The target is the putative Rz1 protein.

Target sequence: MLKVLTMCALSVAVSSCGNRVETRLAFPPVTDLQVDPEPPYPVEALEPGEAGAEAERKWHDEILAWGRKGWRQNARVCRWAVDLGLEVPQGYCGHE

Starting minibinder sequence: SEIIEELIELKESGDEEEFVKVALKYLDEAIEEFFEEPSKETAALILLIVWLLNGVPPEFVEEFTKSLEKLQ

The predicted pose of the binder on its target:
Amino acid sequence: MLKVLTMCALSVAVSSCGNRVETRLAFPPVTDLQVDPEPPYPVEALEPGEAGAEAERKWHDEILAWGRKGWRQNARVCRWAVDLGLEVPQGYCGHE
Amino acid sequence: SEIIEELIELKESGDEEEFVKVALKYLDEAIEEFFEEPSKETAALILLIVWLLNGVPPEFVEEFTKSLEKLQ
Repeated sequence: MLKVLTMCALSVAVSSCGNRVETRLAFPPVTDLQVDPEPPYPVEALEPGEAGAEAERKWHDEILAWGRKGWRQNARVCRWAVDLGLEVPQGYCGHE
Repeated sequence: SEIIEELIELKESGDEEEFVKVALKYLDEAIEEFFEEPSKETAALILLIVWLLNGVPPEFVEEFTKSLEKLQ
């Protein structure tokens, strides 16, 4: 058990050592390259009364969540590009 | 670049389904190119495609692209 963990740790350390710092920073997280579609406006929101109002409120919540996720994703990909040497104007990557 | 200009034109045309399809195709190609030969130019392309897919206004993308060319 311990010898196997030590061997795995050494392999990871060799792959992660300083000689490969630039290479590690070259890979954005795969999930940041998977872009969610904008939530569609639900036809249920066209119903009169509380049912329509609830459906529209849920859609607004989904739009806000989608927008926040997309904005954070945009910022992380932008910072990844900056770490590779891309020069960007101050503030263009946003603040997260 | 000609890729970003094409995507902006598609987005402004209003054909959202075609825009997403073409943008994802170019994104996959840019990712493959980056893994074969990492460069800040290819990273910038990946960044701009992701931004367009996430609804960044085309005007901001155009301004940003011009700023990048001047800074590099």

The structures and binding effects described here may be plausible, but all are computed rather than measured.

Problem: What does N54Y, in helix 3 of the binder, do to the starting design?

Solution: The variant ranks lower, so the starting design remains the parent, the design on which further edits are made. Binder N54 rests against target G70 and N74 and hydrogen-bonds to Q73 and N74. With tyrosine, the binder cannot be placed reliably. The ring probably cannot reproduce the bonds of the short amide.

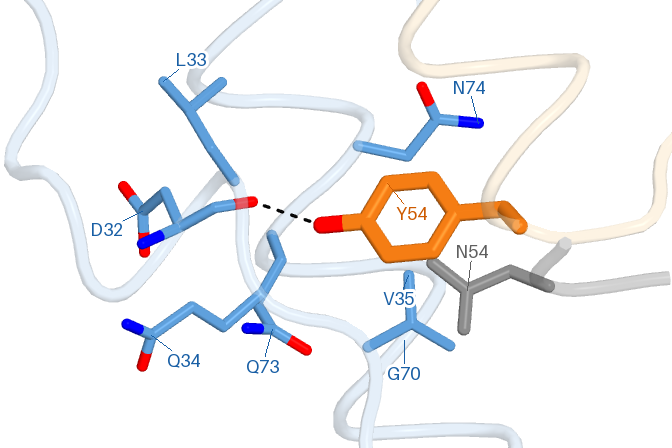
N54Y is shown with the old side chain gray, the new one orange and target residues, including G70, Q73 and N74, blue. Only one of the repeated predictions is pictured each time, with dashes for its possible hydrogen bonds; the discussion ignores those that don't recur across predictions.

Problem: How does the binder fare with K40E in helix 3 and L71A in helix 4?

Solution: It is predicted to bind far more weakly. In the parent, K40 only grazes target L84, G85 and L86, while binder L71 lies against target E87, V88 and P89. The variant's position is uncertain. Either the charge reversal or the loss of leucine's nonpolar surface could be responsible.

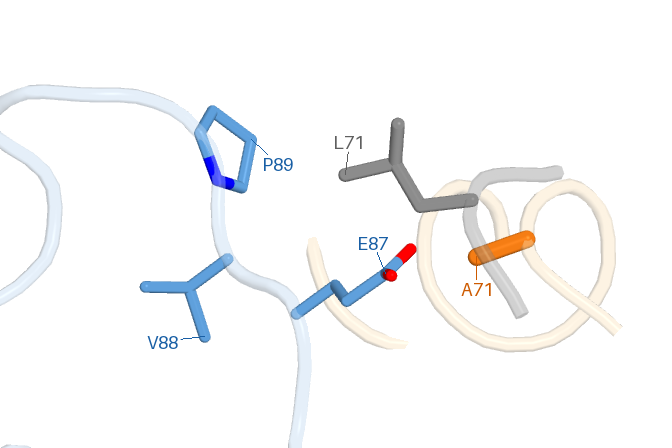
L71A is overlaid on the parent's pose beside target E87, V88 and P89.

Problem: L47N puts a polar side chain of similar size into helix 3. What follows?

Solution: The variant is a much poorer predicted binder. Binder L47 sits against target V77 and C78, and no clear binding arrangement emerges with asparagine. An amide on this nonpolar patch would likely give up water without finding good hydrogen-bond partners.

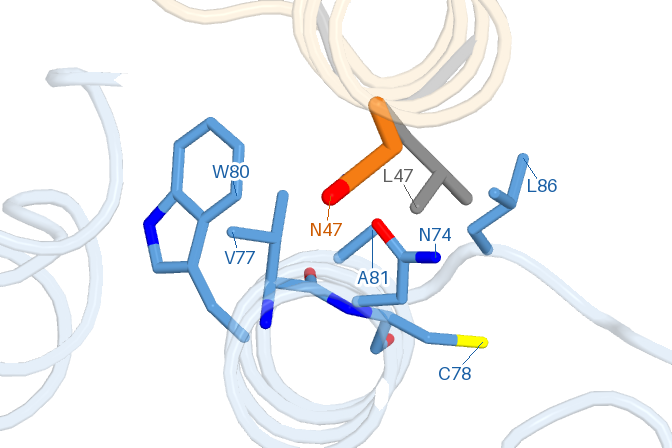
L47N is laid onto the parent's pose near target V77, C78 and A81.

Problem: What happens with N54Q, which keeps the amide and adds a methylene group?

Solution: The edit is predicted to be deleterious. The parent's hydrogen bonds to target Q73 and N74 give way to an uncertain complex. Since glutamine and tyrosine both fall short, this site appears to need a polar group at asparagine's particular reach.

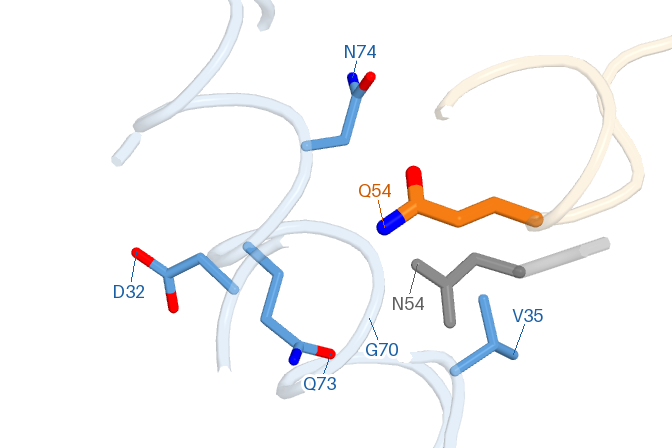
N54Q appears with target G70, Q73 and N74.

Problem: F34A removes an aromatic ring from helix 2. Does the ranking move?

Solution: The edit is predicted to be about neutral and is not kept. Binder F34 leans on target W80 and L84, whereas alanine only brushes W80. Binder P38 now meets target L84, which may offset the loss.

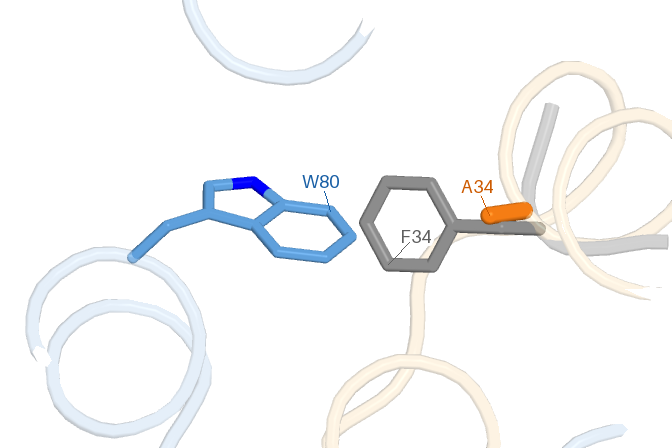
F34A is shown beside target W80, with the parent laid onto the variant's pose.

Problem: What is the effect of pairing A43Q with W51L, both in helix 3?

Solution: The variant ranks far lower. In the parent, A43 nestles against target W80 and A81, while binder W51 contacts target N74 and C78 and hydrogen-bonds to the N74 backbone. The variant has no dependable placement. Glutamine may crowd its site, and the leucine side chain cannot donate a hydrogen bond, but this pair does not separate the effects.

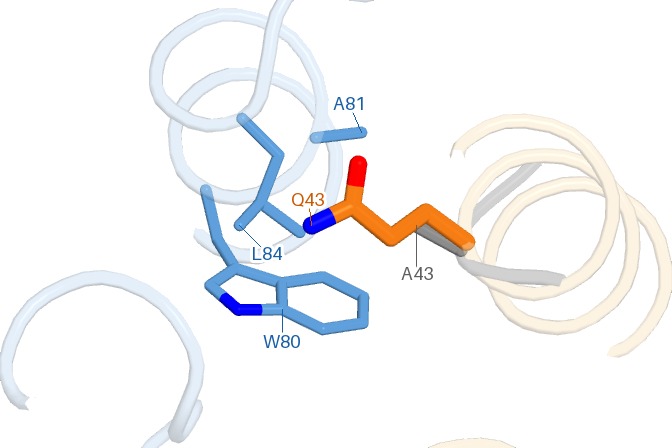
A43Q is overlaid on the parent's pose near target W80, A81 and L84.

Problem: L24K trades a nonpolar side chain in helix 2 for a charged one. How does it compare?

Solution: The variant is predicted to bind more tightly and becomes the parent. Binder L24 has no consistent contact with the target, and lysine just reaches target V35. Its long, flexible chain and polar tip may suit the edge of the interface, though so light a contact does not fully explain the gain.

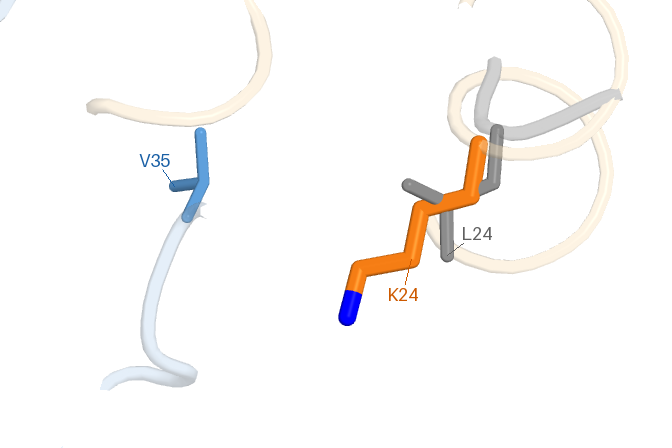
L24K is shown with target V35.

Problem: With K24 in place, what does V50Y in helix 3 do?

Solution: It is predicted to be strongly deleterious. Binder V50 only skims target D32, L33, V35, N74 and V77. Tyrosine presses against all of these except D32 and hydrogen-bonds to the N74 backbone, and binder I46 gains contact with target L33.

However, binder W51 loses its packing against target N74 and its bond to that backbone, forming a different hydrogen bond to the same residue. Binder A43 also loses target A81. The large ring may be making its contacts at the expense of its neighbours' fit.

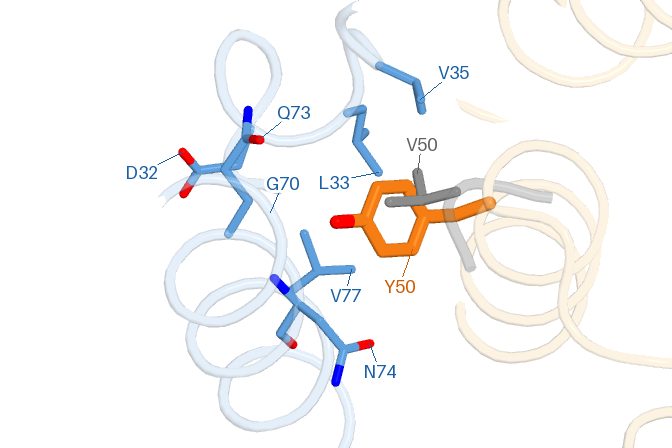
V50Y is shown among target L33, V35, N74 and V77.

Problem: How does L47I, which replaces leucine with its isomer, turn out?

Solution: The variant is predicted to bind much more weakly. Leucine's contact with target V77 and C78 gives way to a poorly defined complex. Isoleucine is similarly nonpolar but branches closer to the backbone, which suggests that shape matters here as well as polarity.

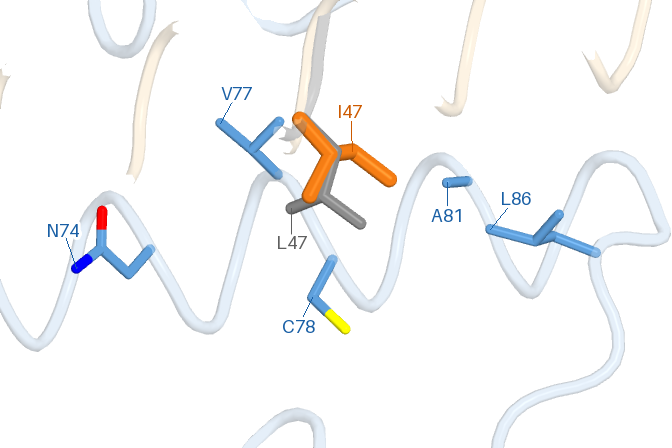
L47I is laid onto the parent's pose beside target V77, C78 and A81.

Problem: V56L lengthens a side chain in the loop after helix 3. What is the result?

Solution: The variant ranks far below the parent. Binder V56 makes only glancing contact with target N74, and the leucine variant cannot be positioned with confidence. The contacts do not explain so large a drop, although a change in the loop's shape is possible.

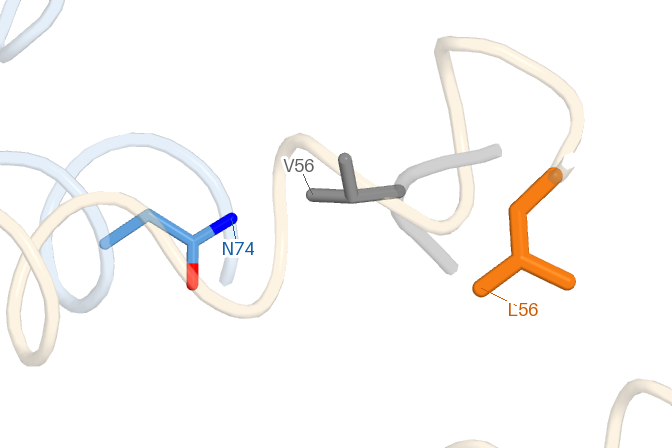
V56L is overlaid on the parent's pose near target N74.

Problem: What does W51L do by itself?

Solution: It gives a far poorer predicted binder. No reliable arrangement replaces tryptophan's contacts with target N74 and C78. Leucine lacks both the broad ring and the side-chain donor that bonds to the N74 backbone, and either could matter. This edit could account for the earlier result with A43Q, leaving that glutamine's effect unknown.

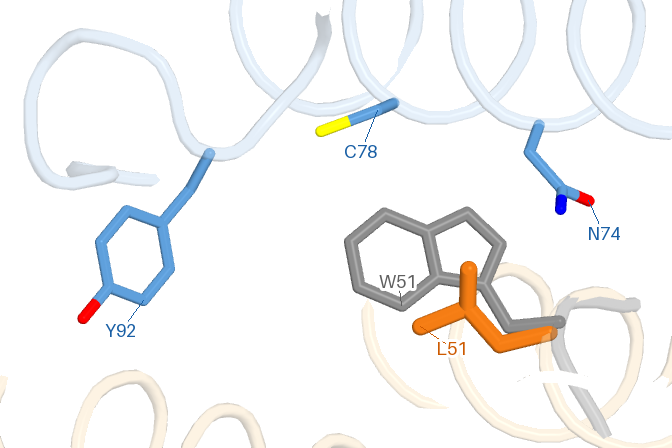
W51L is laid onto the parent's pose with target N74, C78 and Y92.

Problem: And if W51L is combined with K40E?

Solution: This variant also ranks far lower than the parent. Binder K40 lies against target G85 and L86 in the current parent, and binder W51 holds target N74 and C78. With both replaced, the binding mode is unresolved. Because W51L alone causes a large drop, the result says little about K40E.

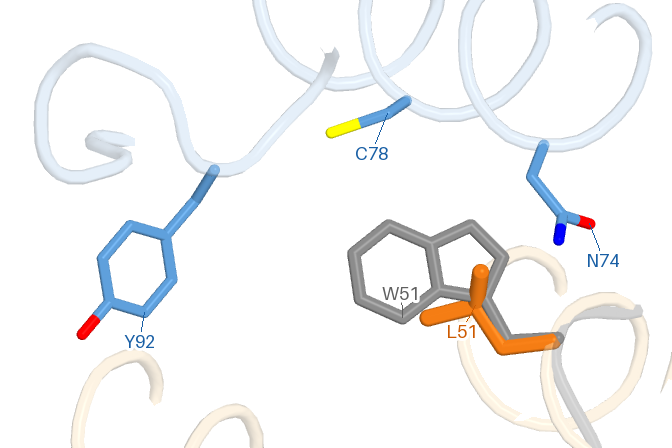
W51L, from the variant with K40E, is overlaid on the parent's pose near target N74, C78 and Y92.

Problem: F64M exchanges a ring in helix 4 for a flexible, sulfur-containing chain. How does it rank?

Solution: It ranks higher and is carried forward. Binder F64 contacts target V88, P89 and Y92, while methionine keeps V88 and Y92 and gives up P89. The contacts alone do not explain the improvement, but a pliable nonpolar chain may settle onto this target loop more easily than a rigid ring.

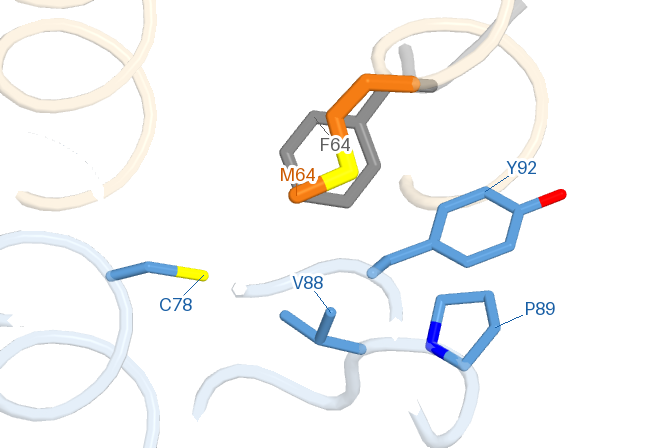
F64M appears beside target V88, P89 and Y92.

Problem: A43V and L47F both enlarge nonpolar side chains in helix 3. What do they do together?

Solution: The variant is predicted to bind more weakly. Valine keeps target W80 and A81 and adds L84, and phenylalanine keeps target V77 and C78 and adds A81, L86 and V88. Binder K40 gains a hydrogen bond to the target G85 backbone, and binder Q72 reaches target L86.

Against this, binder K40 loses target L86, binder L71 loses target V88, and binder E63 loses its hydrogen bond to target Y92. The added bulk may shift how the binder sits, though neither edit can be singled out.

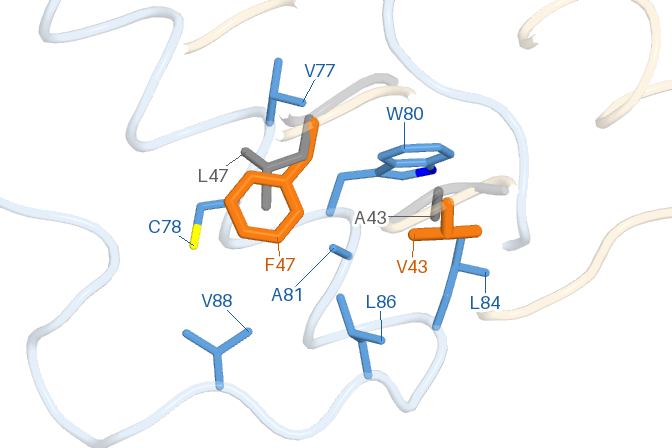
L47F and A43V are shown with target V77, C78, W80, A81, L84, L86 and V88.

Problem: What comes of I31S in helix 2 together with W51Y in helix 3?

Solution: The variant is a better predicted binder and becomes the parent. Serine retains little of isoleucine's contact with target L33, but binder L27 now meets that residue. Tyrosine stays against target N74, gives up C78, and hydrogen-bonds to the backbone of Y92 instead of N74.

Elsewhere, binder Q72 gains target L86, binder E63 loses its bond to target Y92, and binder M64 and S67 lose target V88 and P89, respectively. Unlike leucine, tyrosine preserves an aromatic ring with a donor, which may be why it is accommodated. The gain still belongs to the pair.

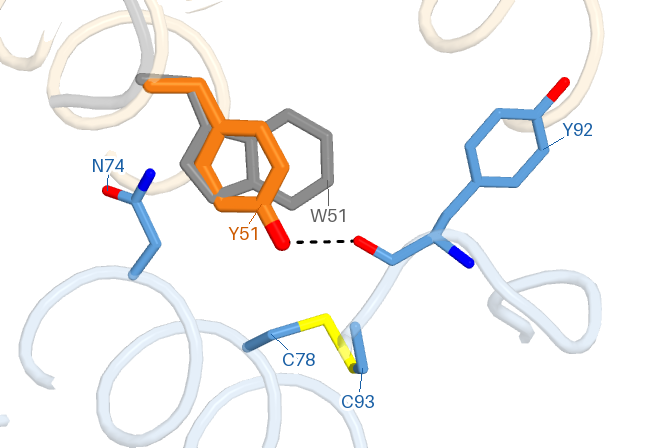
W51Y is shown with target N74, C78, Y92 and C93.

Problem: E63I replaces an acidic side chain in helix 4 with a nonpolar one. How does the binder respond?

Solution: The edit is predicted to be highly deleterious and is dropped. Binder E63 has only marginal contact with target Y92 in this parent, yet the variant's placement is doubtful. That contact does not explain the loss. Glutamate may simply suit the helix or the surrounding water better.

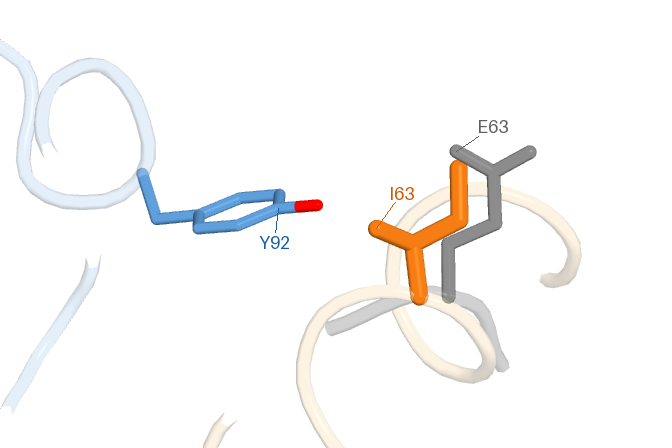
E63I is laid onto the parent's pose beside target Y92.

The best design overall carries L24K, I31S, W51Y and F64M. It ranks far above the starting design, and its interface is predicted with confidence.

Final sequence: SEIIEELIELKESGDEEEFVKVAKKYLDEASEEFFEEPSKETAALILLIVYLLNGVPPEFVEEMTKSLEKLQ

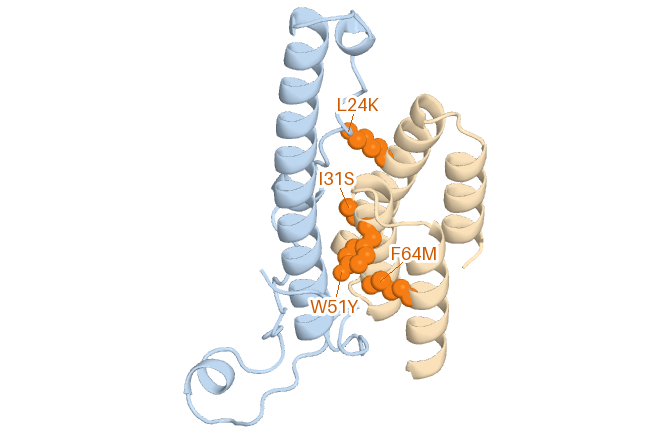
The final complex has the target in pale blue and the binder in pale orange, with the side chains changed from the start as orange spheres.

The predictions favor a binder whose helix 3 fits closely against the target helix from G70 to L84. That means leucine at binder position 47 for target V77 and C78, asparagine at 54 to bond with target Q73 and N74, and an aromatic hydrogen-bond donor at 51 beside target N74. The best design also keeps small side chains at 43 and 50.

Around this core, the predictions favor lysine at binder position 24, which bonds to the target V35 backbone in the final model, and methionine at 64, which joins binder F60 against target Y92. Nonpolar binder L68 and L71 cover the target loop from L86 to P89. Binder position 34 tolerates losing its ring, and 31 accepts serine alongside W51Y.

They disfavor a polar or differently branched side chain at 47, longer ones at 54 or 56, tyrosine at 50, leucine at 51, isoleucine at 63, and enlarging 43 and 47 together. Against this target, extra contacts appear to be a poor trade when they disturb the fit of neighbouring residues.